An arginine sits at the heart of the site on this target, a PIN domain-containing protein, where it gathers hydrogen bonds from a three-helix minibinder. Around it lie hydrophobic helix surfaces and patches of both charges.

Target sequence: MSSSGERIRILLDTTYLLPIVGIDVEGVEEALRVLERLYRLGRAEIYYTPFNILEIVGKLSKTSYDRKRVRLGLASIRETFRVTHPTVTGYLRALELRRKGFKDLIDLLLYETSRTRRLGFLTRDLSLIRFLEEVGEDTANIIYEEDFIRKRG

Starting binder sequence: QDDVLSLLSPEERGRILWASVRMPGSSPSELIRRLKRIVASVGNEDIKRAVLRYLEEVEEEEDEQ

Co-folded model of the target and the binder:
Amino acid sequence: MSSSGERIRILLDTTYLLPIVGIDVEGVEEALRVLERLYRLGRAEIYYTPFNILEIVGKLSKTSYDRKRVRLGLASIRETFRVTHPTVTGYLRALELRRKGFKDLIDLLLYETSRTRRLGFLTRDLSLIRFLEEVGEDTANIIYEEDFIRKRG
Amino acid sequence: QDDVLSLLSPEERGRILWASVRMPGSSPSELIRRLKRIVASVGNEDIKRAVLRYLEEVEEEEDEQ
Repeated sequence: MSSSGERIRILLDTTYLLPIVGIDVEGVEEALRVLERLYRLGRAEIYYTPFNILEIVGKLSKTSYDRKRVRLGLASIRETFRVTHPTVTGYLRALELRRKGFKDLIDLLLYETSRTRRLGFLTRDLSLIRFLEEVGEDTANIIYEEDFIRKRG
Repeated sequence: QDDVLSLLSPEERGRILWASVRMPGSSPSELIRRLKRIVASVGNEDIKRAVLRYLEEVEEEEDEQ
């Protein structure tokens, strides 16, 4: 159940949840293998938000999907990973960043959730990272996928 | 019903979740067969039976949207 050592606390970009519900994502396999290994060893606490689930459902609504696969995937996420949500400060900070021009509000909410709750935010989204750096945000909590694979693989 | 998975250990829940990750192109039937094999190794018989029943219920659902 619990690890004997320190655990990494990781909030997932929606990208990493998509294969669980049957949506193939190009090039994601190695990151998912590293996540699985850390989870199995008790070295990772894996988090998601209802906003991740909203994105998944939104993507599924625009394509054909396997109902059984989606049911099993969503149940697995809910029962296996830990749900979290933005803090009040996280919502306010995401609003401020939105007003500075980034269009994807959910990405901002995920970033701010990770920042205000001190979770690592695993992502491959260079557009988000560049925006945050350009507006002077602290990105120390971001775990860029290639770095994750290199350091934990 | 879907919360029956909470009866499994974190290790067992992980095996179910990660099987889905490793089989993104497989049919639901193939995935469900794999999950049943994972559940077959569960030591607690009452829990094993409950989760197998859940997988059978999912297997019997309508296939298409």

That arginine is the target's Arg69, held by the backbone of binder Ser20, Met23 and Ser26. The binder's first helix lays Leu17, Trp18 and Val21 against a surface that includes target Ile20, Leu32, Leu35 and Phe81, while its other two helices close around target Leu72. The structures and binding effects described here may be believable, but all are computed rather than measured.

Q: What does L5M/R13E/L31Q/Q65K do to the starting design?

A: The result is expected to be a much weaker binder, and the substitutions are dropped. Originally, binder Leu5 rests on target Ala75 and Glu79, Arg13 hydrogen-bonds to the Glu79 backbone, Leu31 meets Arg69, and Gln65 meets Tyr65. The new design cannot be placed reliably, so its contacts are unknown. A glutamate facing Glu79 could be repelled, but no single substitution can be blamed.

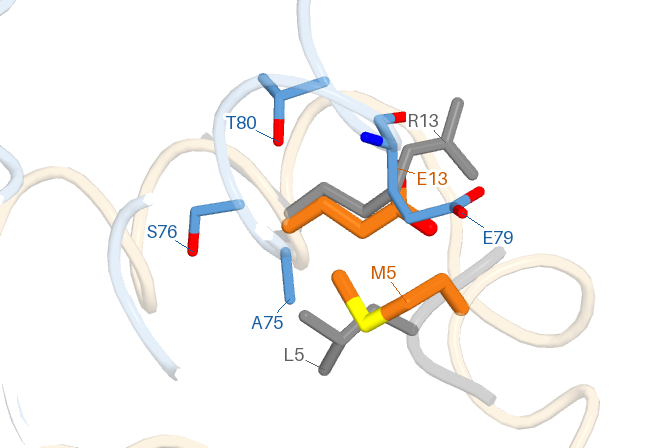
L5M and R13E, laid onto the earlier pose near target Ala75, Ser76, Glu79 and Thr80, with old side chains gray, new ones orange and target residues blue. Each close-up shows one of several predicted models, with close polar atoms joined by dashes; the text goes by what most predictions agree on, which may be fewer bonds.

Q: How does P24E, in the loop after the first helix, fare?

A: Predicted binding is about the same, so the starting design stays. Binder Pro24 only grazes target Asp24 and Arg69. The glutamate reaches target Pro19, Gly22 and Asp24 and hydrogen-bonds to the Asp24 backbone, while binder Ser26 loses a hydrogen bond to Arg69. Bringing two negative charges together may cancel the benefit of the added contact.

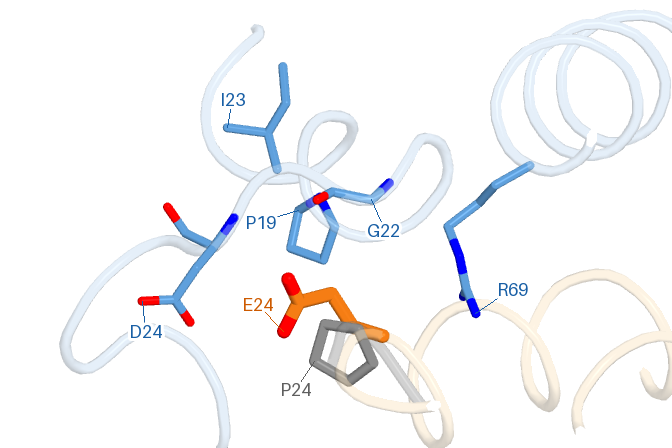
P24E beside target Pro19, Gly22, Ile23, Asp24 and Arg69.

Q: What follows from L35M in the second helix?

A: This design is expected to be neither a stronger nor a weaker binder, and it is not kept. Methionine lies against target Leu72 just as leucine does, which suggests that either flexible or branched hydrophobic bulk can serve here.

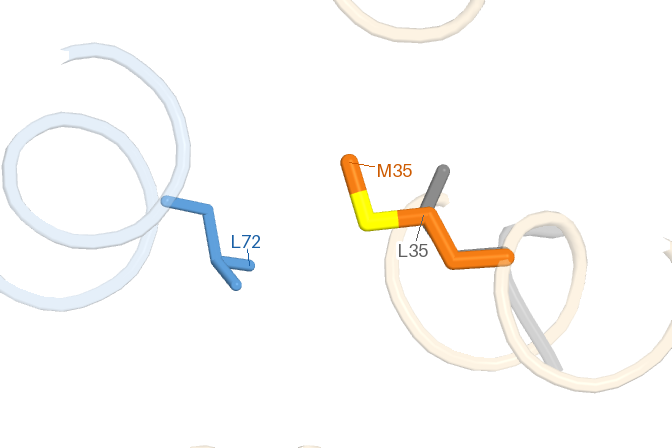
L35M next to target Leu72.

Q: What is the effect of the loop substitution N44D?

A: A comparable binder is expected, and Asn44 remains. Neither side chain makes lasting contact with the target. Elsewhere, binder Arg22 comes near the like-charged target Arg40, with no evident cost.

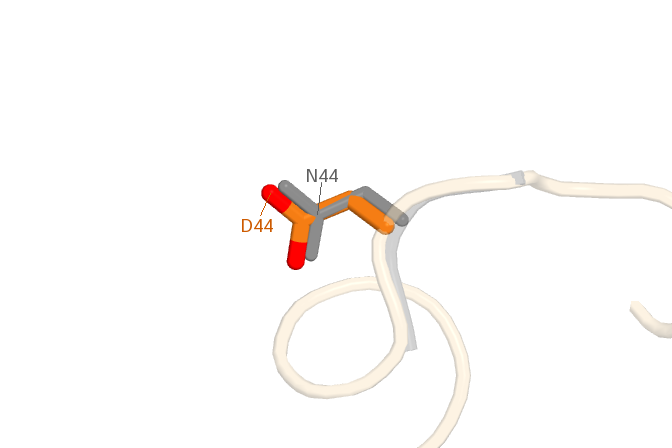
N44D, with no target residue near enough to be drawn.

Q: And P10Q, early in the first helix?

A: Modelled binding is essentially unchanged, so proline stays. Both residues hydrogen-bond to target Tyr39 through the backbone, an interaction that needs no particular side chain. Glutamine also leans on the tyrosine, apparently to little effect.

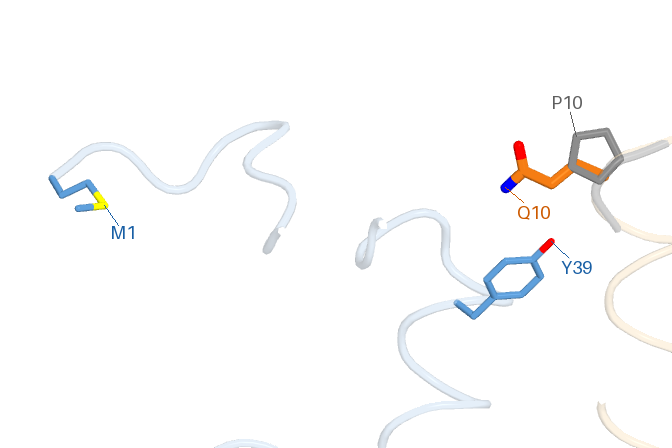
P10Q with target Met1 and Tyr39.

Q: What happens with L55A in the third helix?

A: A much weaker binder is expected, and the substitution is discarded. Binder Leu55 only brushes target Leu72, and alanine has no stable contact. However, binder Ile32 and Leu35 both lose their hold on Leu72, even as Trp18 and Pro24 pick up contacts elsewhere. Leu55 probably braces the helices that surround Leu72, so a residue can matter while hardly meeting the target.

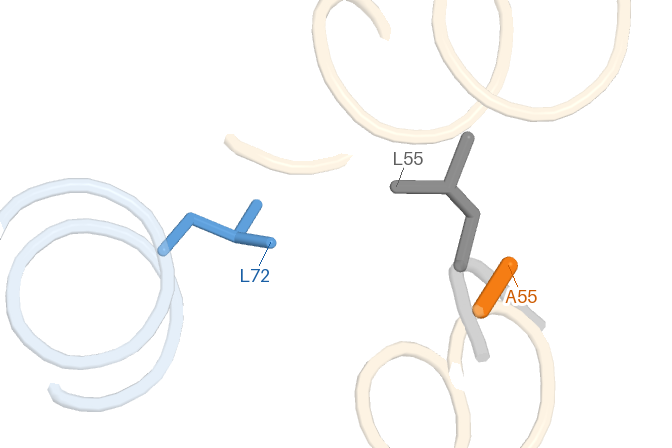
L55A near target Leu72.

Q: How does Q1F, at the binder's amino terminus, compare?

A: It is expected to give a weaker binder, so Gln1 is retained. The glutamine skims target Arg71, whereas phenylalanine finds no steady partner. Binder Ser26 loses a hydrogen bond to target Arg69, but that also happens with P24E at no net cost. The contacts do not explain this result.

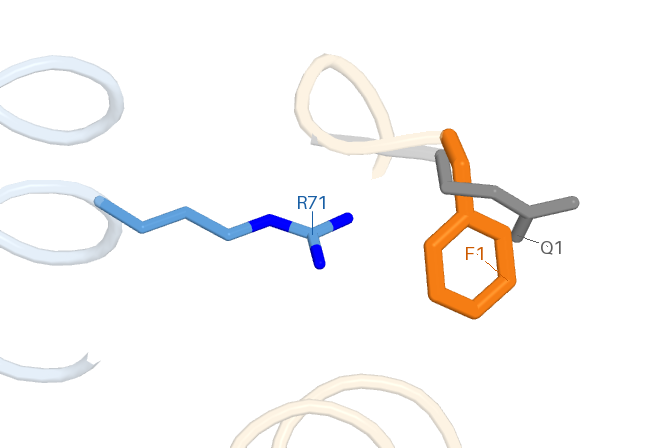
Q1F near target Arg71.

Q: What comes of S6E/W18R/Y54D/Q65Y?

A: The design is expected to be a far weaker binder and is set aside. Beforehand, binder Trp18 nestles among target Leu35, Glu36, Tyr39 and Phe81, Tyr54 covers Leu72, Gln65 touches Tyr65, and Ser6 just reaches Glu79. Afterwards, no trustworthy pose emerges. Putting charges where two aromatic rings meet hydrophobic surface is a plausible cause, though neither change is tested alone.

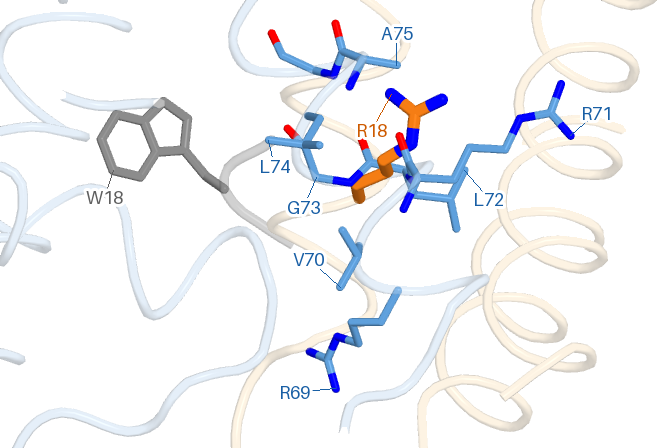
W18R, laid onto the earlier pose, with the target stretch from Arg69 to Ser76 drawn.

Q: Where does E59D, at the end of the third helix, leave the design?

A: It is expected to be an equally strong binder, and the starting design stands. Aspartate keeps the backbone hydrogen bond to target Lys68 and adds a salt bridge to it. Surface salt bridges compete with water, which may be why this one brings no gain.

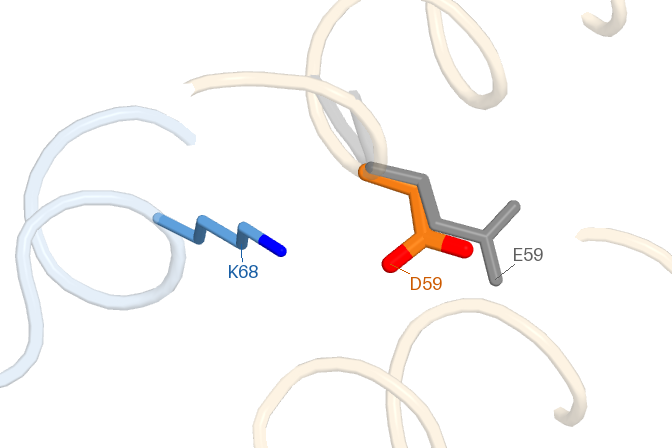
E59D beside target Lys68.

Q: What about D2I/D3Y/P10V/E61Q?

A: Together these are expected to make a much weaker binder, and none is kept. Binder Asp2 forms a salt bridge with target Arg71, and Glu61 pairs with both Arg67 and Arg71. In their place, Ile2 makes no lasting contact and Gln61 offers only a hydrogen bond to Arg71. Binder Tyr3 settles on target Arg78 and Glu79, and Val10 preserves the backbone bond to Tyr39. Losing both charge pairing and packing at Arg71 may account for the decline.

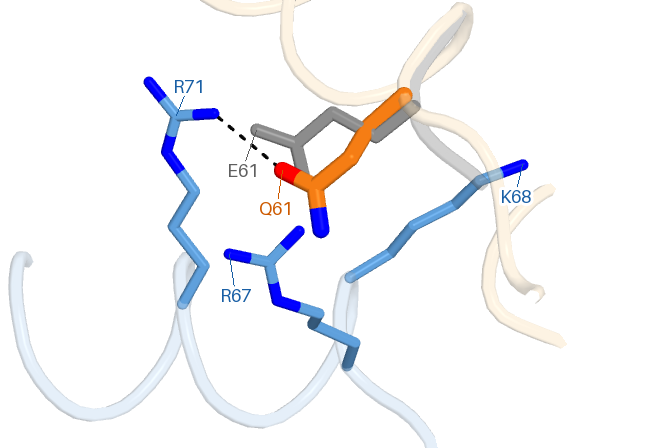
E61Q with target Arg67, Lys68 and Arg71.

Q: How does the binder respond to L17F/I32N/E59K/E62D?

A: The prediction is a far weaker binder, so this set is dropped. Binder Leu17 normally fits among target Ile20, Ser76, Thr80 and Phe81, Ile32 touches Leu72, Glu59 bonds to Lys68, and Glu62 grazes Arg67. With no dependable pose for the new design, explanations are tentative: phenylalanine may crowd its pocket, asparagine removes hydrophobic surface, and lysine may repel Lys68.

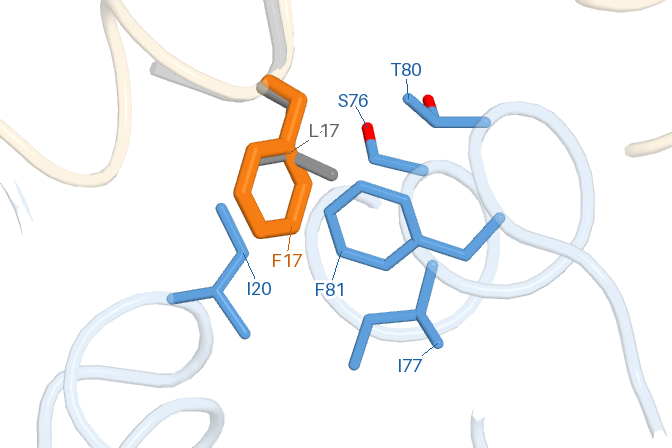
L17F among target Ile20, Ser76, Ile77, Thr80 and Phe81.

Q: What does W18F do in the first helix?

A: A binder of similar strength is expected, and tryptophan stays. Phenylalanine retains target Leu35, Glu36 and Tyr39 but loses Phe81. Meanwhile, binder Glu11 gains a salt bridge with target Arg40, and binder Arg15 approaches that same positive charge. A smaller aromatic ring seems adequate here.

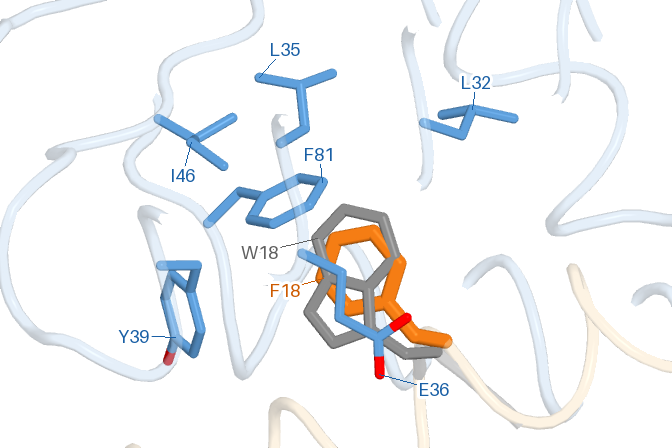
W18F with target Leu32, Leu35, Glu36, Tyr39, Ile46 and Phe81.

Q: What results from Y54F/V58A/E59R/E62A, in and after the third helix?

A: This is expected to be a much weaker binder and is not carried forward. Binder Val58 spans target Lys68, Arg71 and Leu72, whereas alanine reaches only Lys68. The ring at binder position 54 moves from Leu72 to Arg71, and neither Arg59 nor Ala62 holds the target. Backbone bonds to target Tyr39, Lys68 and Arg69 also disappear. Thinner cover on Leu72 and a more positive charge beside a basic patch could both contribute.

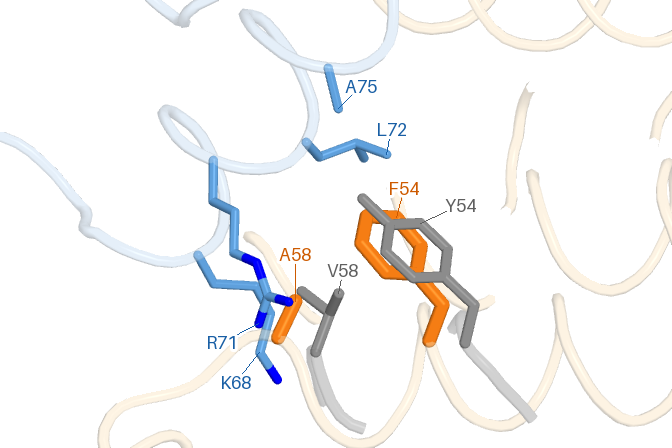
V58A and Y54F with target Lys68, Arg71, Leu72 and Ala75.

Q: How does R13F/L17M/R22K/E61A turn out?

A: A far weaker binder is expected, leaving the starting design in place. All four positions have partners beforehand: binder Arg13 with target Glu79 and Thr80, Leu17 with the pocket by Phe81, Arg22 with Glu36, and Glu61 with Arg67 and Arg71. The altered binder has no reliable placement, so the loss cannot be traced to any one of them.

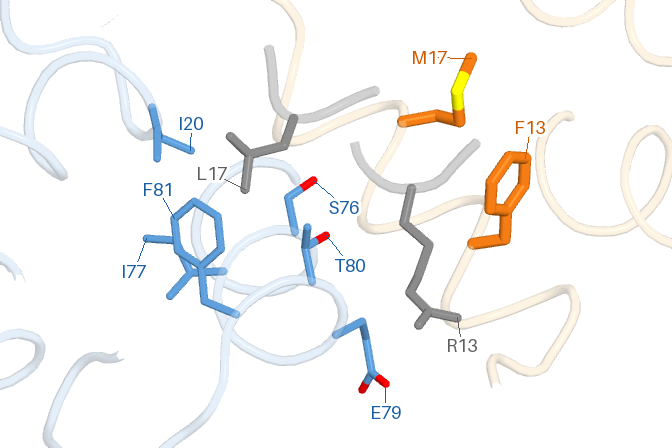
L17M and R13F, laid onto the earlier pose near target Ile20, Ser76, Glu79, Thr80 and Phe81.

Q: What does P24R do in the loop after the first helix?

A: It is expected to give a stronger binder, which becomes the best design so far. Where proline hardly meets the target, arginine lies against Pro19 and forms salt bridges with target Asp24 and Glu29. Binder Ser26 loses a hydrogen bond to target Arg69, as with P24E. Since glutamate reaches this region without benefit, the complementary charge is the likely advantage.

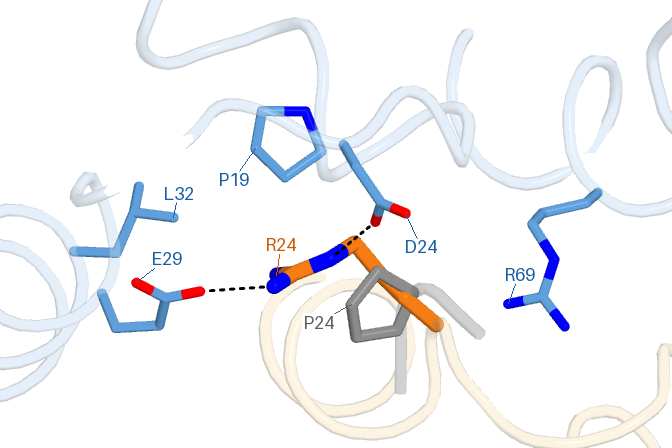
P24R with target Pro19, Asp24, Glu29, Leu32 and Arg69.

Q: With binder Arg24 in place, what is the effect of G25R?

A: Expected binding stays level, so the design with P24R alone remains the best so far. Glycine has no steady contact, while the new arginine forms salt bridges with target Asp24 and Glu29. Binder Arg24 already engages those acids, perhaps leaving little for a second positive charge to gain.

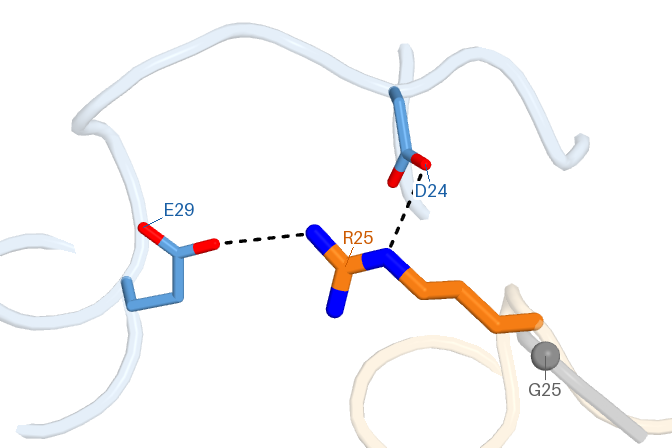
G25R beside target Asp24 and Glu29.

Q: How does L5F/S20L/G25R/E61M fare on the P24R design?

A: The combination is expected to be a stronger binder, and all four substitutions enter the best design so far. Binder Phe5 keeps leucine's contacts with target Ala75 and Glu79 and adds Ser76. Leu20 replaces a serine that by now only skims the surface, and it presses on target Ile20 and Leu72. Arg25 again pairs with target Asp24 and Glu29. Met61 gives up glutamate's salt bridges and lies along target Arg67, Lys68 and Arg71, whose long side chains offer nonpolar surface.

Elsewhere, binder Glu62 gains a backbone bond to target Arg67, while some contacts lapse, including that of binder Ile32 with Leu72. Because G25R alone is neutral, added hydrophobic packing is a reasonable explanation, but the credit cannot be divided.

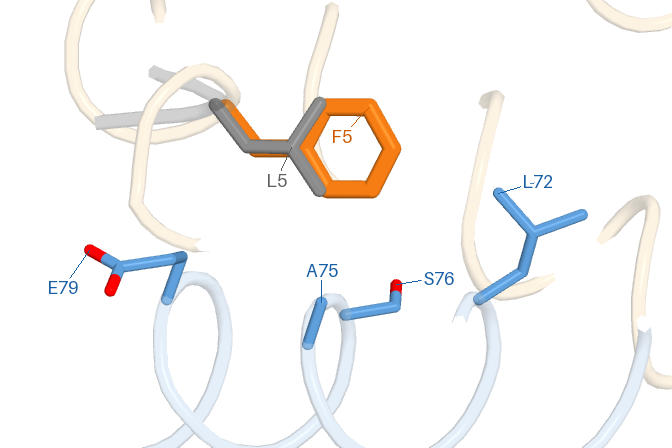
L5F with target Leu72, Ala75, Ser76 and Glu79.

Q: What does R25K/Y54K/E62D/D63K do to that design?

A: An equivalent binder is expected, and the set is not adopted. Binder Lys25 keeps the salt bridge to target Asp24 but not Glu29. Tyr54, now marginal at the interface, becomes a lysine without stable contact. Binder Asp62 trades a backbone bond for salt bridges with target Arg67 and Lys68 but sits near the acidic Asp66, while position 63 leaves both Asp66 and Lys68. Binder Asp2 loses its bridge to target Arg71 and Phe5 loses some packing, as Asp3 gains a bridge to Arg78. These gains and losses may simply balance.

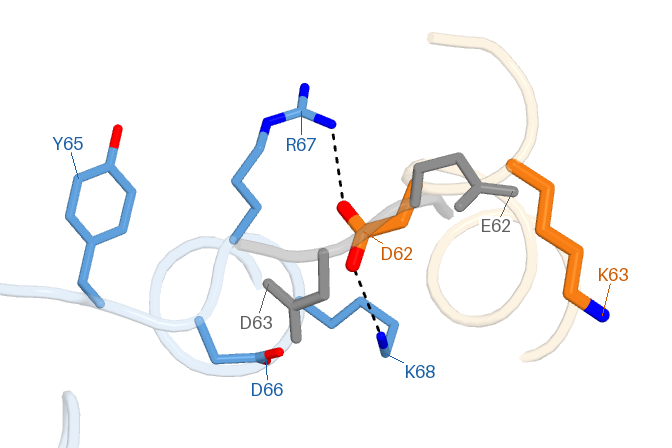
E62D and D63K with target Tyr65, Asp66, Arg67 and Lys68.

The best design overall carries L5F/S20L/P24R/G25R/E61M. It is expected to be a stronger binder than the starting design, and its interface is modelled with confidence.

Final binder sequence: QDDVFSLLSPEERGRILWALVRMRRSSPSELIRRLKRIVASVGNEDIKRAVLRYLEEVEEMEDEQ

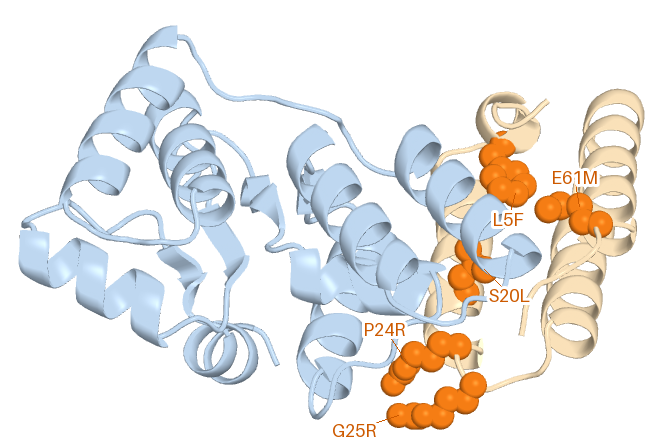
The whole final complex, with the target pale blue, the binder pale orange and side chains that differ from the start as orange spheres.

For this target, the predictions favor a hydrophobic face on the binder's first helix: Leu17, Leu20 and Val21 around target Ile20, with tryptophan or phenylalanine at position 18 against target Leu35. Binder Arg13 and Arg22 flank that face at target Glu79 and Glu36. The following loop presents its backbone to target Arg69 and does best with arginine at position 24, facing target Asp24 and Glu29. This is the only gain isolated to one substitution, and a second arginine beside it adds little alone.

The predictions also favor hydrophobic cover for target Leu72, from leucine or methionine at binder position 35 and valine at 58, with Leu55 as a likely support. Binder Phe5 and Met61 suit the edges as part of a combination. They disfavor trimming Leu55 to alanine and placing phenylalanine at position 1, along with combinations that put polar or charged groups on the hydrophobic faces or strip acids from beside target Arg67, Lys68 and Arg71 without supplying packing in return.